# Design review: a minibinder on the strand edge of a Kribbella GntR regulator

The target is a DNA-binding GntR family transcriptional regulator from Kribbella. The surface covered by the binder is mixed: an exposed strand edge carrying both arginines and greasy side chains, a patch of aliphatic residues and a tyrosine beside it, and a loop rich in arginine. Structures and binding changes alike were computed by a model judging predicted interfaces; nothing here was measured.

Target sequence: MVRRRVMLIDDQAVELTDSYYPSKIASGTGLATAKKIRGGAVTLLAELGYEAGSVQEEISARPPTTDESAALDLADGEWVLILSRLIRTTAGEPLEMSIMTMTANGRRLRYQVSS

Starting binder, 67 residues: DDEDEDEEEVIAQLYRLAEEVAEREREKGYSVALVLVRMPDGSLVLYVIIFRGNEVVGIRRIRPVYQ

Here is the predicted structure of the unmutated complex.
């Protein structure tokens, strides 16, 4: 199952987001679809072994596709920055894969790391 | 029709983008307030309100569009 959205700032598209959910989680949880995962469903999913256990993020850059250039209104020569986020359960199963695509020009991805 | 499994992620994304905007405004010497609003149609919008002293001098609007 995939969820797709575009983030706008003052009606300008600045970030494309695709989120992918395993069909096993979406259909096999006993909920009337996966629509109640957030909030009250979190405890149920954890009891079924779908509790979030790790997050892996990958950052890459490449030239945009034609569709990405059009959607983000990119100038010639602009690249995209891509943030991939993979969330796994405590049992190690994929729970969610999100792909965020944005202009590389002027964007910052900031991480704070503590010991 | 009410799917809220993504809503925490959408809210987090709205605030991340808003903080980028707010940071640039603060670098110019302005103060910033962030206001998350649920519109009558159920959609979420985040407003970045820009102040000089007590005066509103700008408003930026951040929102998702779904496909």
């Amino acid at each position: 199952m995939v969820r797709r959205r575009v983030m706008l700032i003052d009606d300008q598209a600045v970030e494309l987001t695709d989120s992918y959910y395993p069909s096993k989680i979406a259909s096999g949880t006993g909920l009337a679809t996966a629509k109640k995962i957030r909030g009250g469903a979190v405890t149920l999913l954890a009891e079924l072994g779908y509790e979030a256990g790790s997050v892996q993020e990958e950052i890459s850059a490449r030239p945009p596709t034609t569709d990405e250039s059009a959607a983000l209104d990119l100038a010639d020569g602009e690249w995209v920055l891509i943030l991939s986020r993979l969330i796994r359960t405590t049992a190690g199963e994929p729970l969610e894969m999100s792909i965020m695509t944005m202009t590389a020009n002027g964007r910052r991805l900031r991480y704070q790391v503590s010991s | 029709d009410d799917e809220d499994e993504d809503e925490e992620e959408v809210i987090a994304q709205l605030y991340r983008l808003a903080e980028e905007v707010a940071e640039r405004e603060r670098e110019k010497g302005y103060s910033v307030a962030l206001v998350l609003v649920r519109m009558p149609d159920g959609s979420l919008v985040l407003y970045v309100i820009i102040f000089r002293g007590n005066e509103v001098v700008g408003i930026r609007r951040i929102r998702p569009v779904y496909q």

The binder meets this surface with its first helix and its third strand. That strand lines up with the target's edge, with backbone hydrogen bonds pairing binder Arg61, Arg63, Val65 and Gln67 with target Asp10, Leu8, Val6 and Arg4. On the helix, Leu14 and Leu17 rest against target Met7, while Glu5, Asp6, Glu20 and Glu23 form salt bridges with target arginines. Each candidate below is compared with the current lead, which changes only when a candidate is carried forward.

## Asp4 to Ile, Arg63 to Met, Gln67 to Ala

On the binder's helix, Asp4 only grazed target Lys35. On the strand, Arg63 paired with Leu8 and formed a salt bridge with Asp11, and the terminal Gln67 paired with Arg4. With these substitutions made, the interaction with the target was predicted to be undermined, and the lead stayed. Ile4 reached target Leu31 and Ile37, but Met63 had no salt bridge and Ala67 lost its backbone pairing. The lost charge pair probably mattered, since methionine cannot replace it.

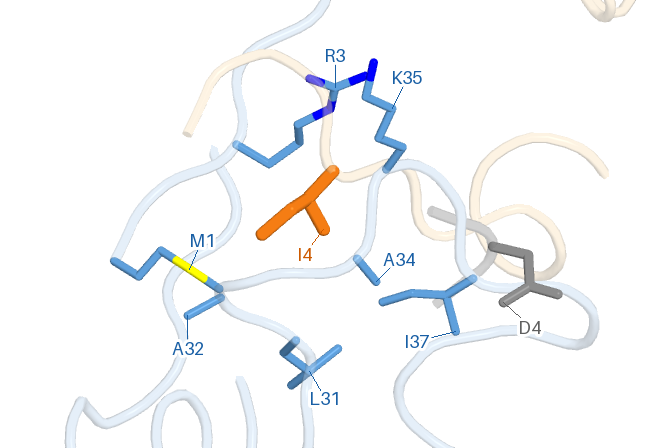
Asp4 to Ile near target Arg3, Leu31 and Ile37, with the old side chain gray, the new one orange and the target's residues blue. Each close-up shows one of several predicted models, with close polar atoms joined by dashes; the text counts only contacts that most of the models share.

## Leu17 to Tyr, Ile62 to Tyr, Arg63 to Ser

Binder Leu17 lay against target Met7 and Val14, Ile62 against Ile9, and Arg63 again held Leu8 and Asp11. Logged as a candidate, the trio came back with predicted affinity much worsened, so the lead was kept. The model found no dependable placement for the complex, leaving no contacts to compare. Two bulky rings where aliphatic side chains had sat may have been hard to fit.

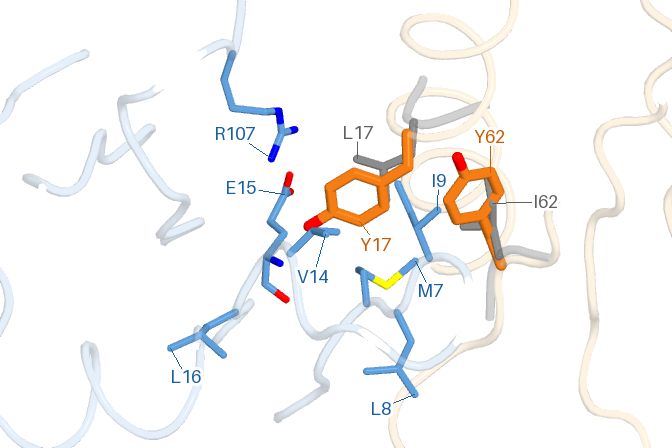
Leu17 to Tyr and Ile62 to Tyr near target Met7, Ile9 and Val14, laid onto the earlier pose.

## Gln13 to Ile, Pro64 to Ala

From the helix, binder Gln13 hydrogen-bonded to target Arg5, Glu15 and Thr17 and touched Met7. Pro64, on the strand, also touched Met7. By the model's reckoning, this variant was a weaker binder than the current lead, which stood. Both new residues still met Met7, but Ile13 made none of the hydrogen bonds, and Glu23 lost its salt bridge with Arg108. An aliphatic side chain likely leaves the polar groups around position 13 unsatisfied.

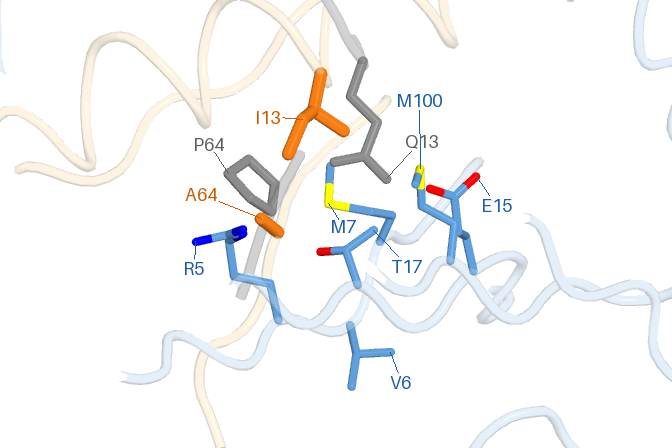
Gln13 to Ile and Pro64 to Ala near target Arg5, Met7, Glu15 and Thr17.

## Glu9 to Ile, Arg61 to Lys

Binder Glu9, on the helix, sat close to target Glu96, like charge facing like. Arg61 had backbone hydrogen bonds to Asp10 and a salt bridge with Asp11. Introduced into this binder, the pair was predicted to be an improvement for binding, and both substitutions were carried forward. Ile9 now packed against Glu96, while Lys61 kept the backbone bonds but not the salt bridge. Relief of the repulsion at position 9 is a plausible reason.

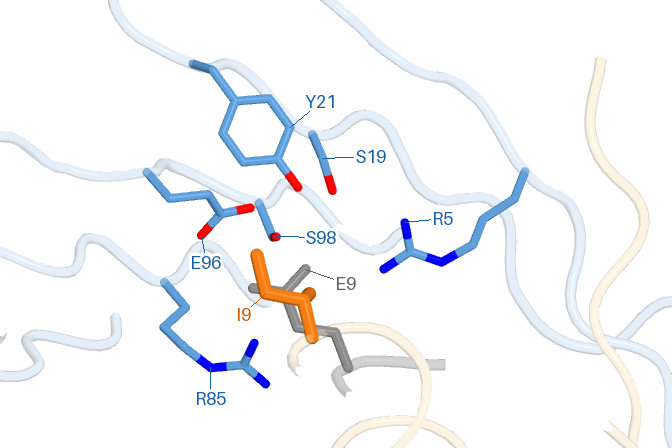
Glu9 to Ile near target Arg5, Arg85 and Glu96.

## Ile9 to Leu, Gln13 to Lys

The lead's Ile9 packed against target Glu96, and Gln13 kept its hydrogen bonds to Arg5, Glu15 and Thr17. Once both substitutions were made, the interaction was predicted to be severely undermined; the lead did not change. No reliable pose emerged, so the contacts cannot explain the drop. Lysine's positive charge near Arg5 is one possible problem.

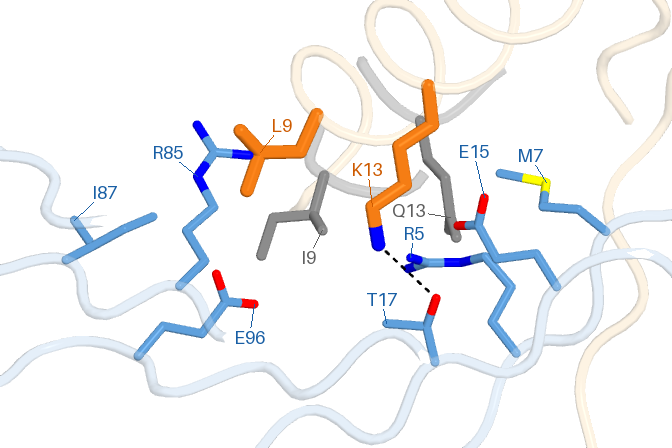
Ile9 to Leu and Gln13 to Lys near target Arg5, Glu15 and Glu96.

## Ile59 to Val, Pro64 to Asn

On the binder's strand, Ile59 hardly met target Asp10, and Pro64 packed against Met7. The entry for this pair read: predicted affinity far worse, lead retained. Both new residues kept their predecessors' contacts, and Glu20 gained some at Arg107 and Arg108. However, Ile9 lost Glu96, and Gln13 lost its hydrogen bonds to Arg5 and Glu15. Polar asparagine may suit Met7 less well than proline, though that alone hardly explains so large a fall.

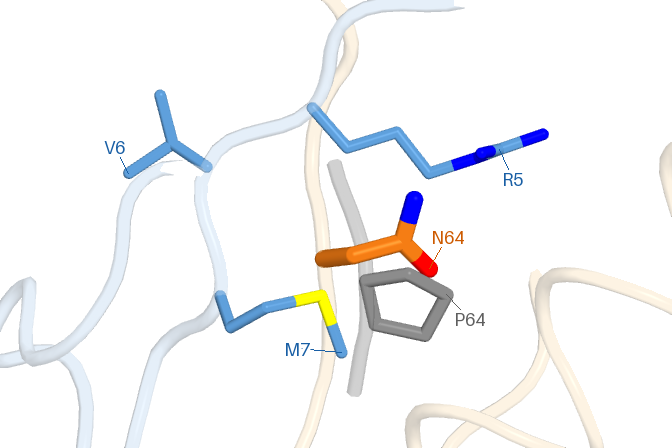
Pro64 to Asn near target Arg5, Val6 and Met7.

## Asp6 to Ile, Glu20 to Arg

Both positions are on the helix. Binder Asp6 formed salt bridges with target Arg3 and Arg5, and Glu20 formed one with Arg107. By the model's reckoning, the double variant was a far weaker binder than the lead, which remained in place. Ile6 turned to Tyr21, and Arg20 lay against Arg107 with matching charge. Losing negative charge beside target arginines at two sites probably accounts for much of this.

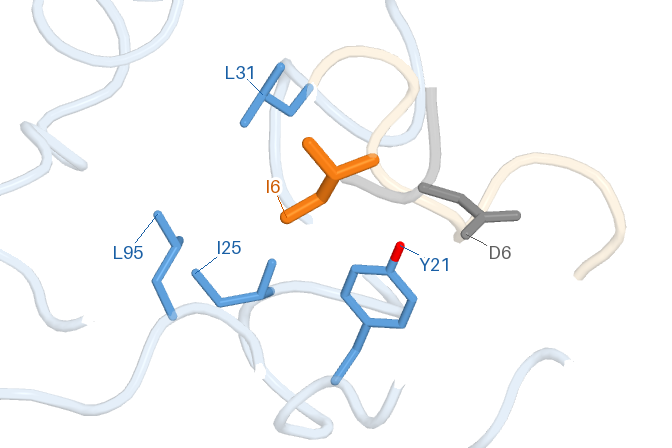
Asp6 to Ile near target Tyr21, Ile25 and Leu31, with the old binder laid onto the new pose.

## Val21 to Phe, Lys61 to Leu, Val65 to Ala

Binder Val21, on the helix, made slight contact with target Ile9. On the strand, Lys61 held Asp10 through its backbone, and Val65 paired with Val6 and packed on Leu8. Introduced together, these were predicted to be a setback for binding, and the lead was unchanged. Phe21 found no lasting contact, while Leu61 and Ala65 kept the contacts of the residues they replaced. Gln67 lost its pairing with Arg4. The smaller alanine may cover Leu8 less well.

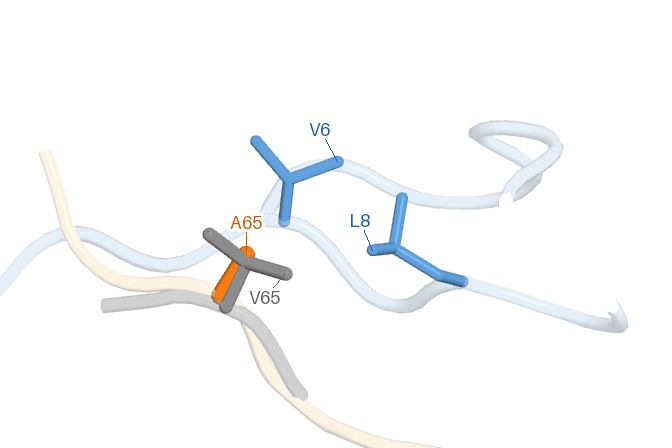
Val65 to Ala near target Val6 and Leu8.

## Asp1 to Glu, Arg60 to Lys, Ile62 to Tyr

Binder Asp1, in the leading loop, scarcely met target Leu31. Arg60 formed a salt bridge with Asp10, and Ile62 packed against Ile9. Once the three substitutions were made, the interaction was predicted to be badly undermined, and the lead held. The model could not settle the complex. Lys60 and Glu1 keep their predecessors' charge, so the bulkier Tyr62 is the likelier suspect, though nothing isolates it.

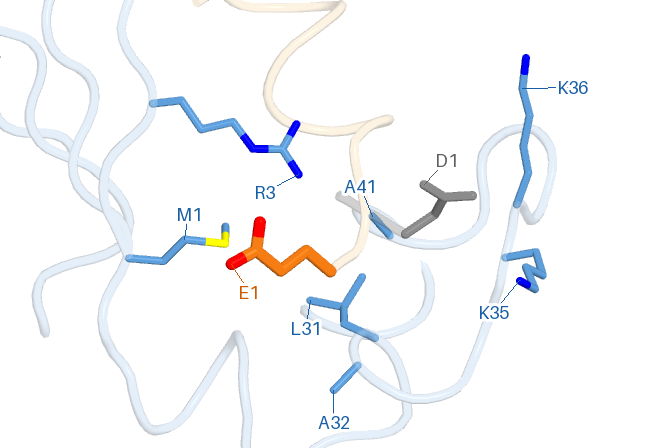
Asp1 to Glu near target Arg3, Leu31 and Lys35, laid onto the earlier pose.

## Ile9 to Ser, Ala12 to Arg

On the helix, the lead's Ile9 packed against target Glu96, and Ala12 had no lasting contact. Logged next, this pair brought an improved predicted affinity and became the new lead. Ser9 hydrogen-bonded to Arg5 and Glu96. Arg12 came near Arg85, a like charge, while Arg16 gained contact with Leu83. A small polar side chain plausibly suits the charged surroundings of position 9; the share due to Arg12 is unclear.

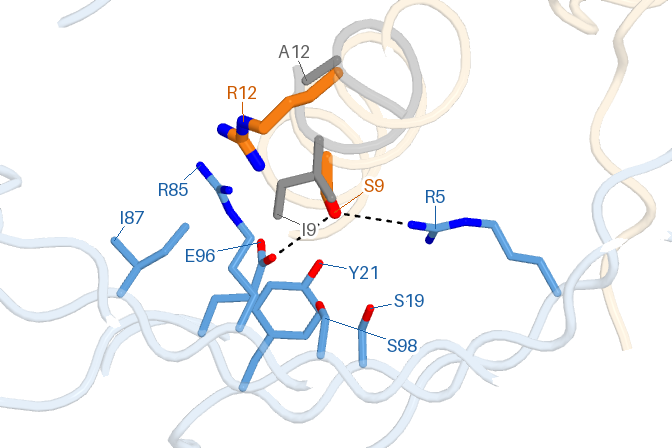
Ile9 to Ser and Ala12 to Arg near target Arg5, Arg85 and Glu96.

## Ser9 to Tyr, Leu14 to Val, Glu20 to Trp

Along the binder's helix, Ser9 hydrogen-bonded to target Arg5 and Glu96, Leu14 packed on Met7, and Glu20 formed a salt bridge with Arg107. By the model's reckoning, the triple variant was a much weaker binder than the lead, which was retained. Tyr9 engaged Arg85, Val14 kept Met7, and Trp20 covered Ile9, Gly106 and Arg107. Yet the pose shifted, and salt bridges from Asp6 and Glu20 disappeared. The new aromatic contacts apparently did not repay the lost charge pairs.

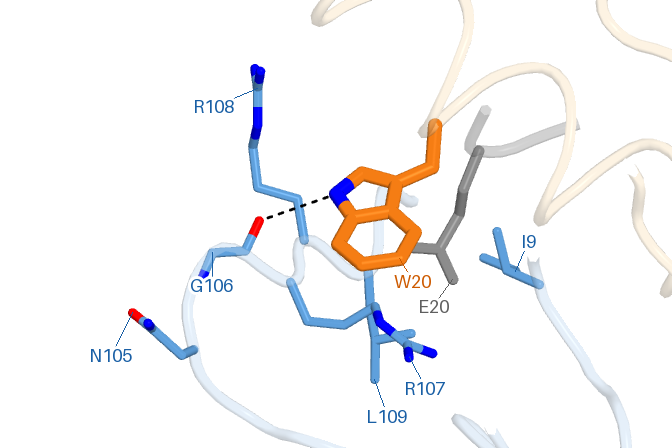
Glu20 to Trp near target Ile9, Gly106 and Arg107.

## Glu5 to Asp, Leu14 to Phe, Arg60 to Lys, Val65 to Glu

Binder Glu5 lightly brushed several target residues, including Tyr21 and Leu31. Leu14 packed on Met7, Arg60 bridged to Asp10, and Val65 paired with Val6 and covered Leu8. Introduced as a set, these were predicted to be a major setback for binding, and the lead stood. The pose moved, and none of the four new residues held a lasting contact. A charged glutamate in place of Val65, against Leu8, may have contributed.

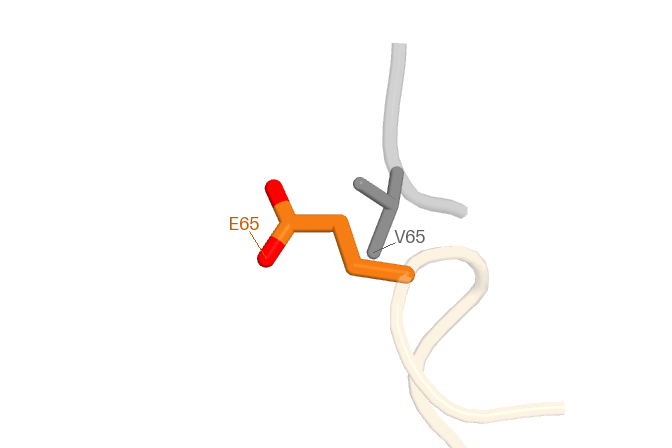
Val65 to Glu, with the old binder laid onto the new pose and no target residue close enough to be drawn.

## Asp2 to Leu, Glu5 to Leu, Ala33 to Lys

Near the start of the helix, binder Asp2 and Glu5 made only light contact with a target patch including Met1, Ala26 and Tyr21. Ala33, on the first strand, touched nothing. Once these substitutions were made, the interaction was predicted to be strengthened, and all three were carried forward. Leu2 packed on Met1, Arg3, Tyr21 and Ala26, and Leu5 on Tyr21; Lys33 remained without contact. Greasy side chains probably match this patch better than acids.

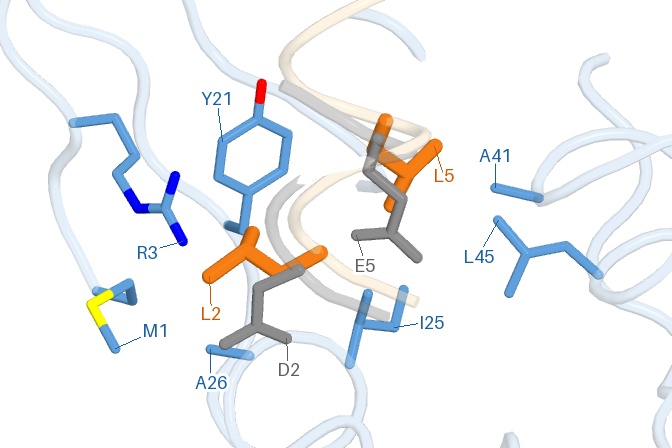
Asp2 to Leu and Glu5 to Leu near target Met1, Tyr21 and Ala26.

## Asp6 to Asn, Glu20 to Asp, Glu27 to Lys, Lys61 to Ala

Three helix acids were involved: binder Asp6 bridged to target Arg5, Glu20 to Arg107 and Glu27 to Arg108. On the strand, Lys61 held Asp10 by its backbone. The log for this set showed predicted affinity worsened, with the lead kept. Asn6 hydrogen-bonded to Tyr21, Asp20 hardly reached the arginines, and Lys27 faced Arg108 with like charge. Ala61 kept the backbone bonds. Weaker charge pairing along the helix is the likely cause.

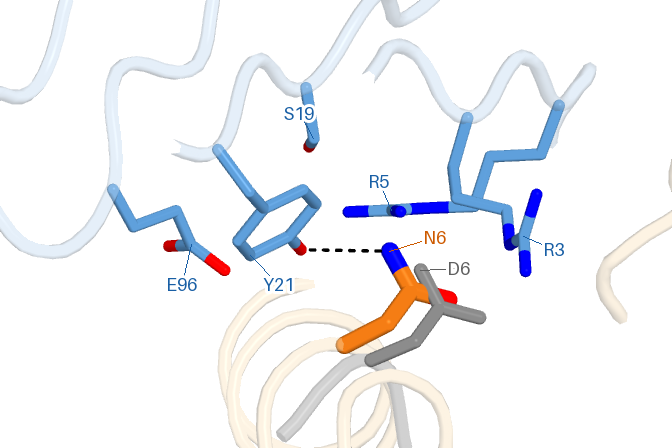
Asp6 to Asn near target Arg3, Arg5 and Tyr21.

## Asp1 to Glu, Gln13 to His, Arg60 to Tyr, Val65 to Leu

Binder Asp1 made slight contact with target Ala41. Gln13 still hydrogen-bonded to Arg5, Glu15 and Thr17, Arg60 bridged to Asp10, and Val65 covered Leu8. By the model's reckoning, this variant was a far weaker binder than the lead, which did not change. With no trustworthy pose, the contacts say little. Tyrosine cannot supply Arg60's positive charge, which may be part of the reason.

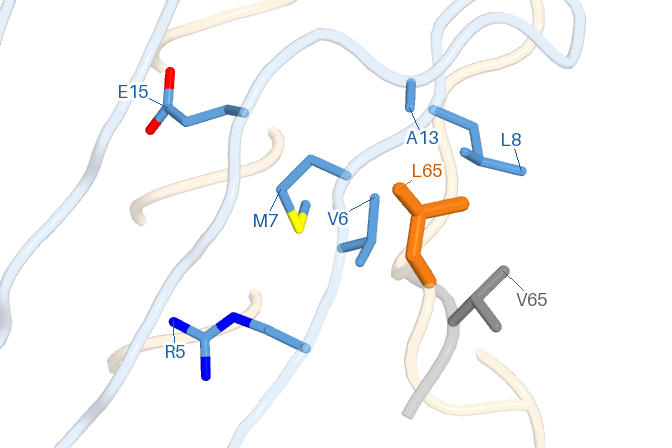
Val65 to Leu near target Val6, Met7 and Leu8, laid onto the earlier pose.

## Asp1 to Ser, Asp4 to Pro, Asp6 to Glu, Ile59 to Val

Binder Asp1 and Asp4 grazed target Ala41, and Ile59 grazed Asp10. Asp6 packed on Arg3 and bridged to Arg5. Introduced together, these were predicted to be an improvement for binding, and the set became the lead. Pro4 packed on Ala41, and Glu6 bridged to Arg3 instead of Arg5, while Ser1 and Val59 stayed peripheral. Nonpolar Pro4 beside Ala41 may help, but the contributions cannot be separated.

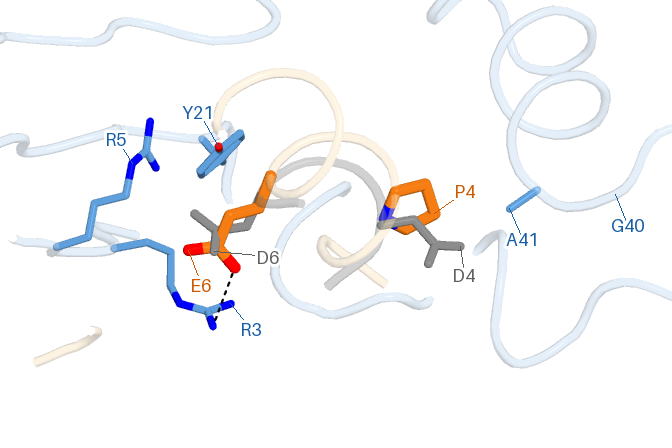
Asp4 to Pro and Asp6 to Glu near target Arg3, Arg5 and Ala41.

## Glu23 to Lys, Arg24 to Phe, Tyr66 to Trp

Late in the helix, binder Glu23 bridged to target Arg108 and Arg110, and Arg24 came near Gly106. On the strand, Tyr66 packed on Arg5. With these substitutions made, the interaction was predicted to be preserved at about the lead's level, so the lead was not replaced. Lys23 packed on Arg110 despite the like charge, Phe24 had no lasting contact, and Trp66 kept Arg5. New contacts from Arg16 and Gln67 may have offset the lost salt bridges.

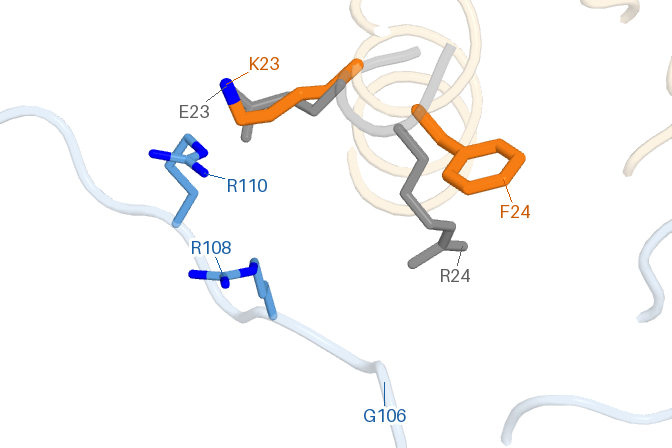
Glu23 to Lys and Arg24 to Phe near target Gly106, Arg108 and Arg110.

## Leu17 to Gln, Lys61 to Ile

Binder Leu17 packed on target Met7 from the helix, and Lys61 held Asp10 through its backbone. Logged as a pair, they brought a steep predicted loss of affinity, and the lead stayed. The complex again had no reliable pose. Polar glutamine is probably a poor replacement for leucine against Met7.

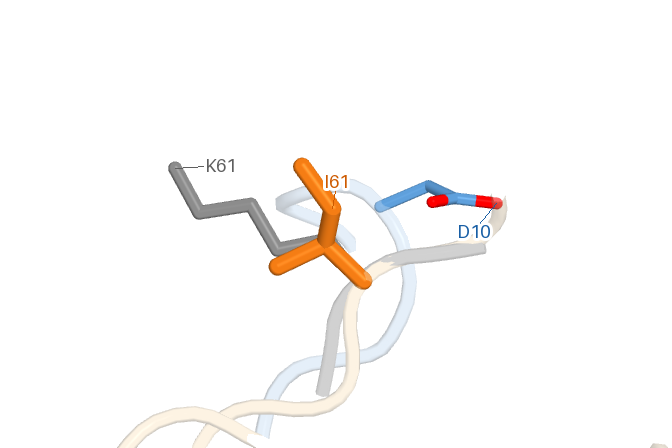
Lys61 to Ile near target Asp10, laid onto the earlier pose.

## The final design

The best design was the one carrying Ser1, Pro4, Glu6 and Val59 on top of the earlier gains. It was predicted to bind far better than the starting binder.

Final binder: SLEPLEEESVIRQLYRLAEEVAEREREKGYSVKLVLVRMPDGSLVLYVIIFRGNEVVGVRKIRPVYQ

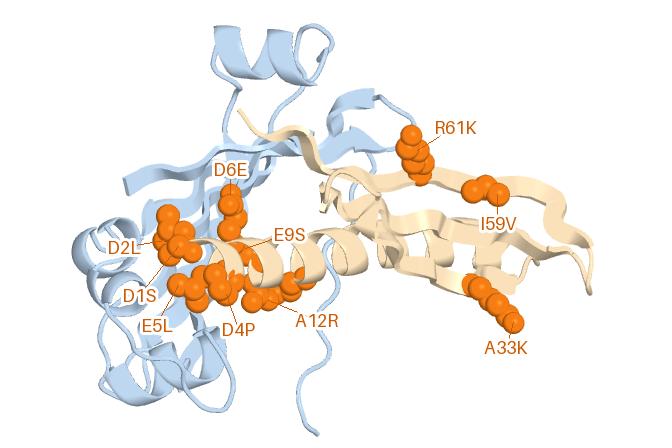
The whole final complex, with the target pale blue, the binder pale orange and the side chains that differ from the start as orange spheres.

## What this target wants from a binder

The predictions favor a strand paired with the target's edge from Arg4 to Asp10, with Arg63 reaching Asp11, Arg60 reaching Asp10 and aliphatic residues at 62 and 65. Every replacement tried at these four positions came in a losing group. Pro64 also looks worth keeping.

In the middle of the helix, they favor leucine at 14 and 17 against Met7, and glutamine at 13 for its hydrogen bonds; isoleucine, lysine and histidine at 13 all came in losing sets. Position 9 appears to want a small polar residue: serine came with a gain, tyrosine with a large loss.

Acids suit the arginines: aspartate or glutamate at 6, and glutamate at 20. Glu23 seems more negotiable, since its change to lysine came in a set that broke even. At the start of the helix, Leu2, Pro4 and Leu5 suit the patch around Tyr21 and Ala41.

The patterns to avoid are like charges facing the target's arginines or Glu96, bulky rings at 17 or 62, and polar residues against Met7. Because substitutions always came in groups, these remain leanings rather than proofs.